# Designing a minibinder for a DUF4176 domain-containing protein

How does a helical binder grip a surface built largely from strands? This site on a DUF4176 domain-containing protein mixes aromatic and aliphatic side chains with exposed backbone and charges of both signs. A partner has to cover the oily parts while replacing the hydrogen bonds that polar groups lose when water is pushed aside.

The target sequence is: MGESVKVKDILYYARIIPTVGIFDVCQLIIRTVRKDYFVGCDKVDKHAYLFNYSDLGEVVFHDRKQALNKVLAAEANNKMKISKETFYEEY

The starting minibinder, 92 residues long, is: MLEEFAEKVEKKVLSFFSYLSKNYGGFHVESFENFLENMEESGSSKKGISPEEFKEEQFEKFKGILENFLSSLSKSKKDYLLEEFKEILFSQ

Here is the predicted structure of the unmutated complex.
């Protein structure tokens, strides 16, 4: 049952971008559902994200706790490494 | 045969666009969505184009997306992304 995604569902994206120091959970409202992908929007930073269905349970979750656990584990692992200088992503 | 090729390429393009939305600013995801829908139509054999013509068509469309919707990216990042997309289309 957690496999299906419908428009207006709330999902939690474990956003992990170590090169720029991003480790957070994004609450997304699903905007688009298609055969091979879905799109979720974060109202806070106004970003839209495109996911394939293999991302469910890996980087995007129905359960916020699972997304948070993923982020916390990734952040802890990153702190054990020497922090590398990050570059900005350009728009 | 074109349809099978196009479906394989579509999956790779989807994964690439998913990566771009996560790493390079998701404000232009509508352009990626439109690209994917149009690519499915072009690959359906309704146009009767060769796989090579299909690849060239998709490359030019993506180049337009970079220039029109991701124009704030540096030239080196645009060139890198063009090369990545080219590898998806032209490597076997």
């Amino acid at each position: 049952m957690g496999e299906s995604v419908k428009v207006k569902d709330i999902l939690y994206y474990a956003r992990i971008i170590p090169t720029v120091g991003i480790f957070d959970v994004c609450q997304l409202i699903i905007r688009t559902v298609r055969k091979d992908y879905f799109v979720g929007c974060d109202k806070v930073d106004k970003h839209a994200y495109l996911f394939n269905y293999s991302d469910l349970g890996e980087v995007v979750f129905h359960d916020r706790k699972q997304a948070l656990n993923k982020v916390l584990a990734a952040e802890a692992n990153n702190k054990m490494k020497i922090s590398k200088e990050t570059f900005y992503e350009e728009y | 045969m074109l349809e099978e090729f196009a479906e394989k390429v579509e999956k790779k393009v989807l994964s690439f666009f998913s990566y771009l939305s996560k790493n390079y600013g998701g404000f232009h995801v509508e352009s990626f969505e439109n690209f994917l829908e149009n690519m499915e139509e072009s690959g359906s054999s309704k146009k009767g184009i060769s796989p090579e013509e299909f690849k060239e068509e998709q490359f030019e469309k993506f180049k337009g997306i970079l220039e029109n919707f991701l124009s704030s990216l540096s030239k080196s990042k645009k060139d890198y992304l063009l090369e990545e997309f080219k590898e998806i289309l032209f490597s076997q």

All structures and binding effects described here are computed rather than measured, and they may be mistaken.

At the start, the binder's first helix lays L14, S18, S21 and K22 along the target, around its Y49, L50 and F51. A loop passes target H47 and A48, and the second helix brings V29, E33 and L36 to the region around target Y37 and V39. Each variant is made from, and compared with, the best design so far, called the incumbent.

1. What does Q58E do in the binder's third helix? The variant is predicted to bind much more weakly and is dropped. Neither side chain has a steady target contact. Elsewhere, binder V29 loses its packing against target V39, A48 and L50, while backbone hydrogen bonds appear from binder K22 to target Y13 and from binder G25 to target H47 and Y49. The contacts do not explain how this substitution causes the shift.

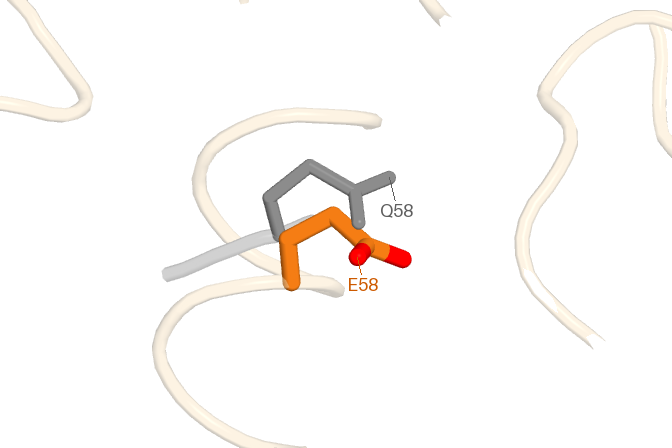
Q58E is shown with the old side chain gray and the new one orange; target residues, otherwise blue, are too distant to be drawn. Here and below, any dashes link polar atoms that lie close in one sampled model; the text goes by what most predictions agree on, which may be fewer bonds.

2. How do K22I, G26Y and L70E fare together? They are expected to reduce affinity sharply, so the incumbent stays. Binder I22 touches target Y13 and F51 but cannot keep lysine's salt bridge to D55. In the binder's loop, Y26 only grazes target H47, and glycine's backbone hydrogen bond to target A48 is gone. Binder L14 also leaves target L50, while position 70 has no steady contact either way. The lost polar bonds are plausible causes, though neither is isolated.

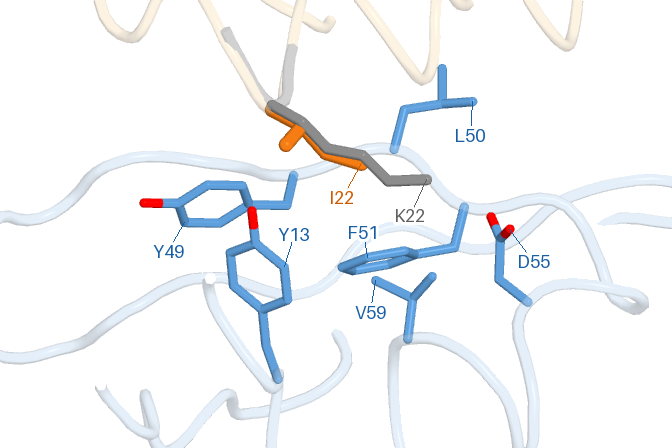
K22I is shown with target Y13, Y49, L50, F51, D55 and V59.

3. What follows from E33L and L36F in the second helix, with S74P in a loop? By the model, this variant is far less likely to bind, and it is set aside. Binder E33 had a salt bridge to target R31 and a hydrogen bond to T32, binder L36 rested against target Y37, and S74 had no steady partner. The variant cannot be placed reliably, so its new contacts are unknown.

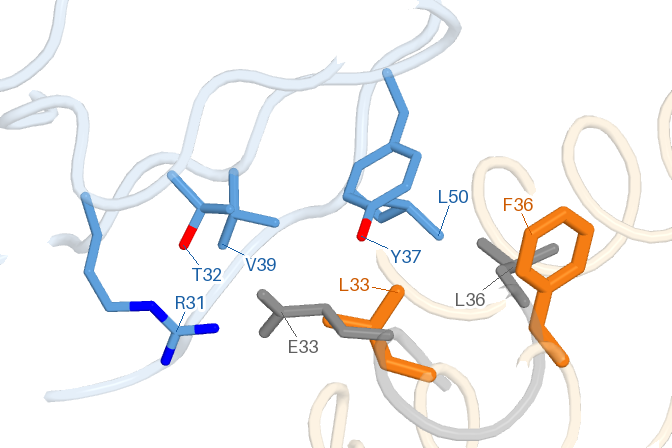
E33L and L36F appear with target R31, T32, Y37, V39 and L50.

4. What about S18L alone, in the first helix? Predicted binding is much weaker, and serine stays. Binder S18 sits against target L50 and hydrogen-bonds to its backbone, whereas the leucine variant finds no dependable placement. Leucine is larger and has no hydroxyl, which suggests that this close approach to the strand needs a small polar side chain.

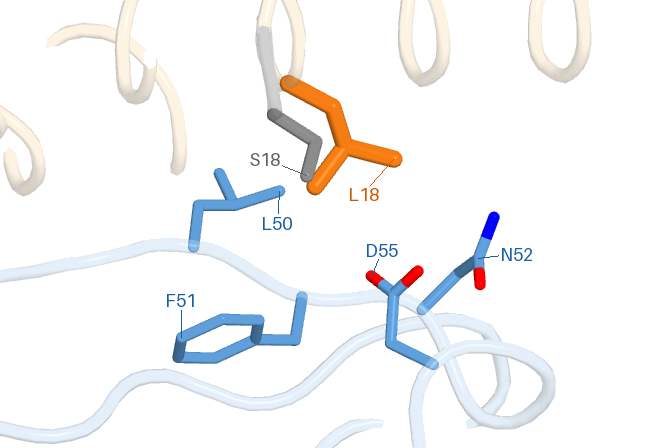
S18L is shown with target L50, F51, N52 and D55.

5. How does the binder respond to S18W, K22I and E33N? It is much less likely to bind, by the model, and none is kept. No trustworthy complex emerges. The substitutions replace the binder's partners for the target's L50 backbone, D55 and R31 all at once. Bulky tryptophan fits the size problem inferred from S18L, but the blame cannot be divided.

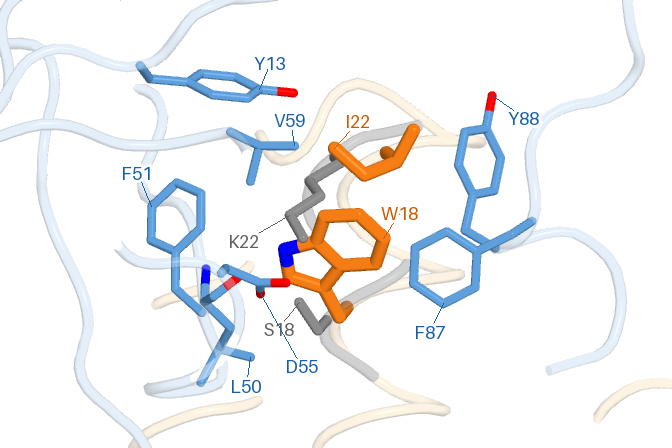
S18W and K22I appear with target residues including Y13, L50, F51 and D55.

6. What is the effect of E10A in the first helix? Expected affinity is about the same, and the incumbent is retained. Neither glutamate nor alanine holds a steady contact with the target here, so removing the charge probably takes little from the interface.

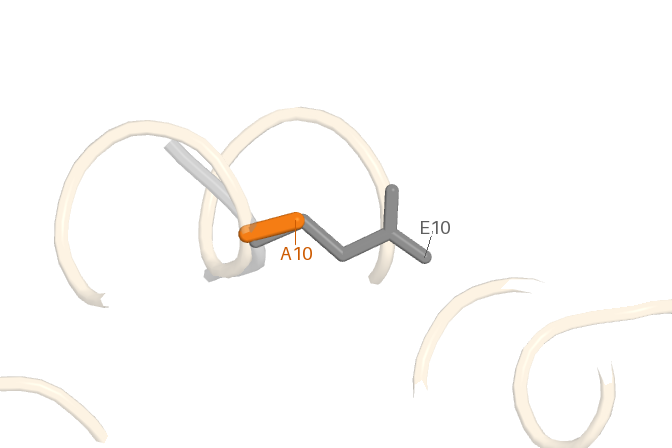
E10A is shown with no target residue near enough to draw.

7. Where do L14F, L36V and E37L lead? The variant is predicted to bind far more weakly and is discarded. Binder L14 had nestled among target D36, Y37, L50 and N52, binder L36 also met Y37, and binder E37 had no steady contact. Reshaping two side chains around one tyrosine may spoil the fit, but the modelled arrangement is too uncertain to confirm this.

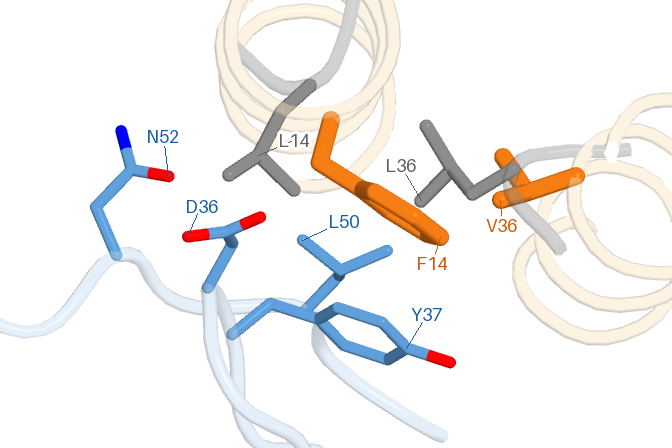
L14F and L36V are shown with target D36, Y37, L50 and N52.

8. What happens with S18K, near the target's acidic D55? It is expected to reduce affinity greatly and is not kept. Binder K18 forms a salt bridge with target D55 and lies against L50 and F51, and binder E33 gains packing with target T32. However, the hydrogen bond from position 18 to the L50 backbone disappears. Added contacts apparently do not make up for serine's compact, hydrogen-bonded fit.

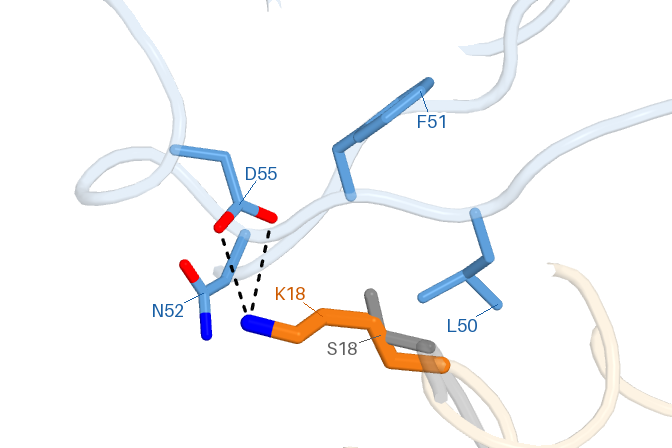
S18K appears with target L50, F51, N52 and D55.

9. What do the aromatic substitutions S71W, S72F and S74Y do in a binder loop? By the model, they make binding far less likely, and the serines remain. Of the three, only S72 had even brushed the target, at Y91. The variant has no reliable placement. Large rings might disturb the binder's own shape, but the contacts offer no explanation.

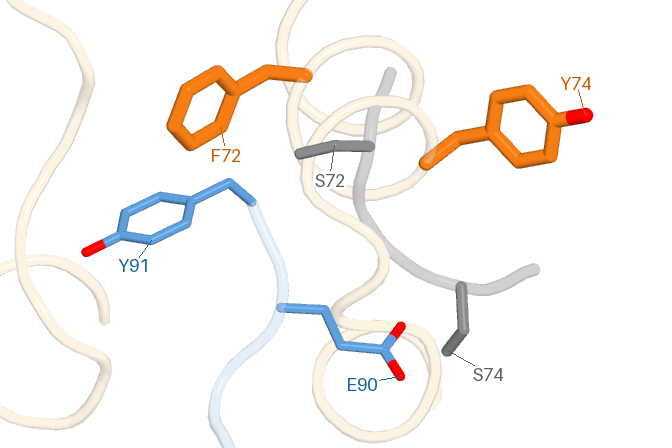
S74Y and S72F, laid onto the earlier design's pose, are shown with target E90 and Y91.

10. How does the combination of L14V, G25S and E37D compare? It is predicted to bind more tightly and becomes the incumbent, carrying all three substitutions forward. Binder V14 keeps contact with target Y37 and N52 but gives up D36 and L50. Position 25 trades a glancing touch on target Y91 for one on H47. Binder D37 forms a salt bridge with target R34, where the longer glutamate had no steady partner. Binder S15 gains a hydrogen bond to target N52, binder S21 gains a backbone hydrogen bond to target H47, and binder E33 settles against target T32, although binder V29 leaves target L50. The new polar bonds may account for the gain, but no single substitution can be credited.

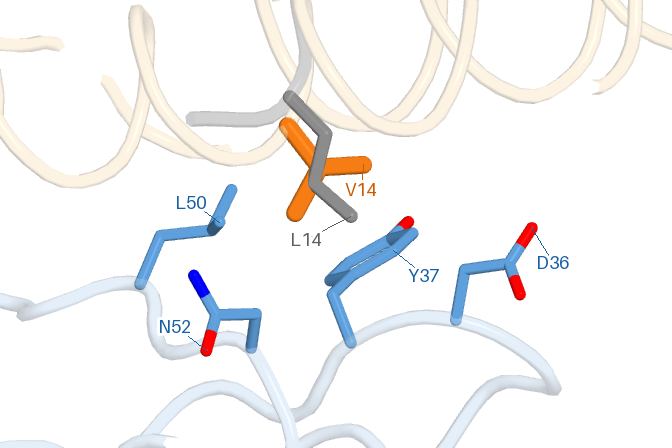
L14V is shown with target D36, Y37, L50 and N52.

11. What comes of S21Q, S25R and V29I? They are expected to reduce affinity steeply, and the incumbent stands. Binder S21 had hydrogen-bonded to the target's L50 backbone while lying against Y49 and L50. Binder S25 skimmed target H47, and V29 met target V39 and A48. All three replacements are larger, so crowding is plausible, though the model gives no firm complex in which to check it.

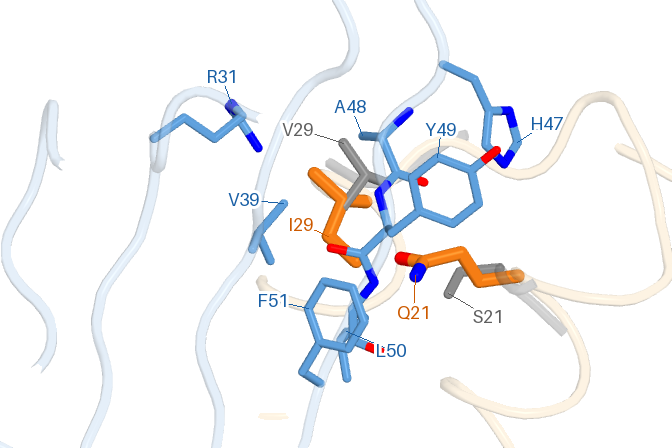
S21Q and V29I, overlaid on the earlier design's pose, appear with target residues including V39, H47, A48, Y49 and L50.

12. How do F27P, E33L and L36N affect the design? Binding is predicted to be much weaker, and all are dropped. Binder F27 had lightly touched target H47 and A48, E33 had paired with target R31, and L36 had covered target Y37. The new contacts cannot be read with confidence. Proline restricts the loop, leucine removes a charge and asparagine makes a nonpolar contact polar, and any of these could contribute.

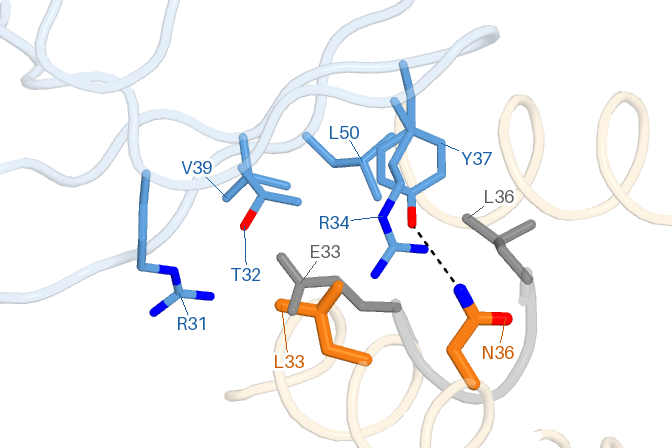
E33L and L36N are shown with target R31, T32, R34, Y37, V39 and L50.

13. What if E10S, S18Y and F27D are combined? The variant is far less likely to bind, by the model, and is not adopted. In this incumbent, binder E10 lies near the like charge of target D36, so serine might ease a repulsion. But the variant also replaces the small S18 beside target L50, puts a charge in the binder's loop, and has no settled position on the target. Tyrosine fits the pattern of larger residues faring poorly at 18, without being proved the cause.

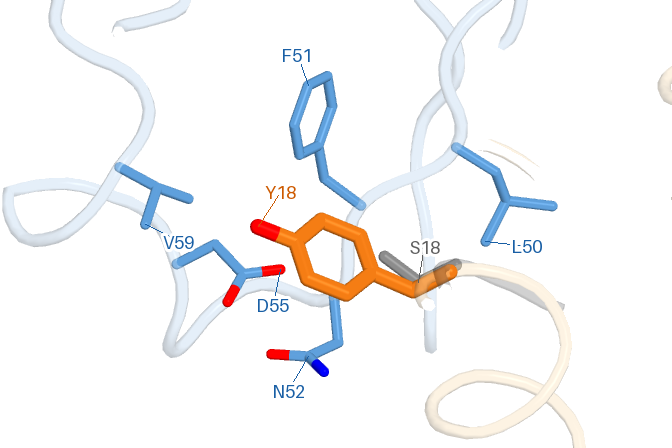
S18Y appears with target L50, F51, N52, D55 and V59.

14. What does E33M do on its own? Predicted binding is essentially unchanged, and the incumbent keeps glutamate. Binder M33 still lies against target T32 and Y37, but loses the salt bridge to R31, the hydrogen bond to T32 and the contact with V39. Those polar bonds may only just repay the cost of stripping water from glutamate. This also cautions against blaming the earlier E33L and E33N combinations on the lost charge alone.

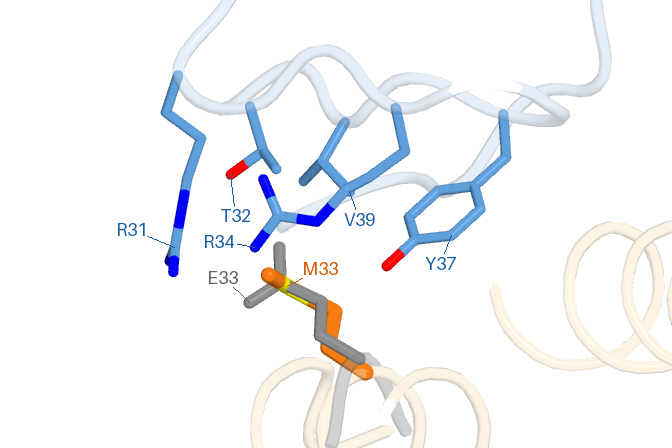
E33M is shown with target R31, T32, R34, Y37 and V39.

15. How does a variant with S21V, K22W and S25Q perform? It is predicted to bind much more weakly and is set aside. Valine lacks the hydroxyl that binder S21 offers the target's L50 backbone. Tryptophan cannot reproduce binder K22's salt bridge to target D55, and binder S25 had only a faint contact with target H47. With no credible placement for the variant, the two polar losses remain suspects only.

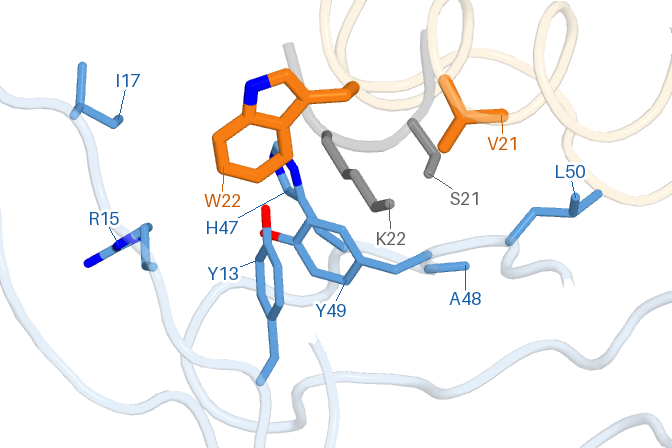
K22W and S21V appear with target residues including Y13, H47, A48, Y49 and L50.

16. What results from reversing a charge with K22E? It is expected to reduce affinity severely, so lysine stays. Binder K22 runs along target Y13 and F51 and ends in a salt bridge with D55. The glutamate variant cannot be positioned with confidence. Its shorter, negative side chain would probably repel D55, which agrees with the poor showing of every combination that removes this lysine.

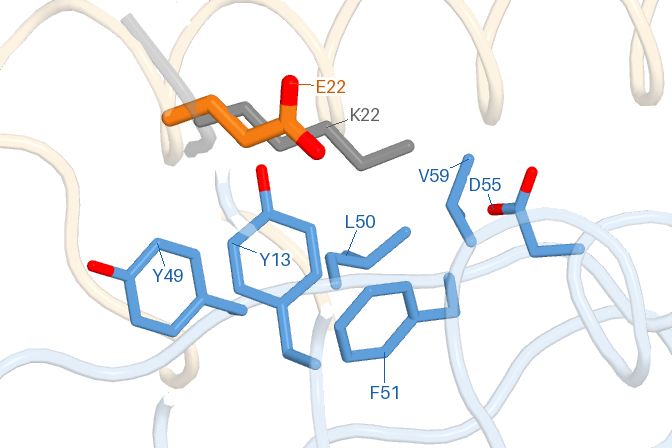
K22E, laid onto the earlier design's pose, is shown with target Y13, Y49, L50, F51, D55 and V59.

17. What does F32A do in the second helix? It is expected to enhance affinity, and the variant becomes the incumbent. Binder F32 had no steady target contact, and A32 only just reaches target L50. Nearby, binder V29 regains its packing against L50, while binder S21 loses its own but keeps the hydrogen bond to that backbone. Removing the ring may let the second helix sit better over the target's leucine.

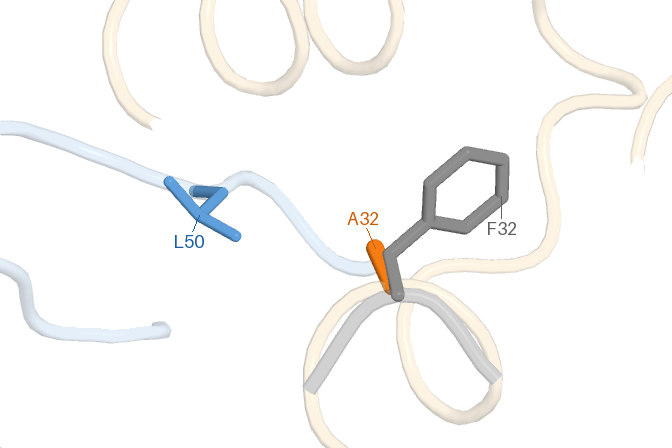
F32A is shown with target L50.

The best design overall carries L14V, G25S, F32A and E37D, and is predicted to bind more tightly than the start, with a confidently modelled interface.

Its sequence is: MLEEFAEKVEKKVVSFFSYLSKNYSGFHVESAENFLDNMEESGSSKKGISPEEFKEEQFEKFKGILENFLSSLSKSKKDYLLEEFKEILFSQ

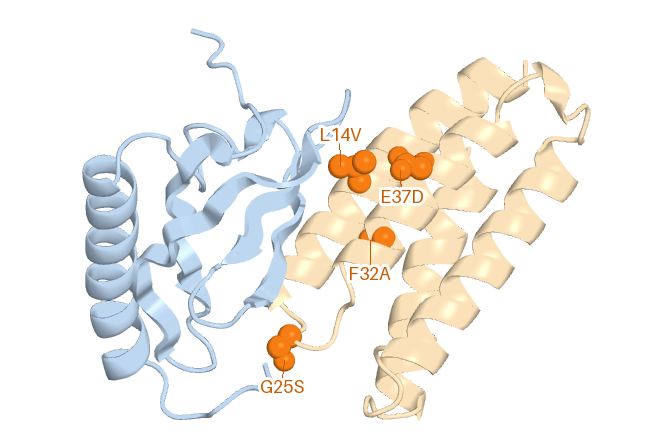
The whole final complex is shown with the target pale blue, the binder pale orange and the side chains that differ from the start as orange spheres.

For this target, the predictions favor small hydroxyl-bearing residues at binder positions 18 and 21, both bonded to the target's L50 backbone, and a lysine at 22 that spans target Y13 and F51 to reach D55. Single substitutions support this at 18 and 22, while the evidence at 21 comes only from combinations.

Around that center, the favored design uses modest aliphatic side chains: V14 against target Y37 and N52, V29 against target V39, A48 and L50, and L36 against target Y37. Alanine is preferred to phenylalanine at 32. Binder K11, E33 and D37 pair with target D36, R31 and R34 respectively, although methionine serves about equally at 33.

The predictions disfavor larger residues at 18, even one that adds a salt bridge, and a negative charge at 22. They also warn against treating positions outside the interface as free to change, since both Q58E and a cluster of aromatics at 71, 72 and 74 are expected to weaken binding greatly.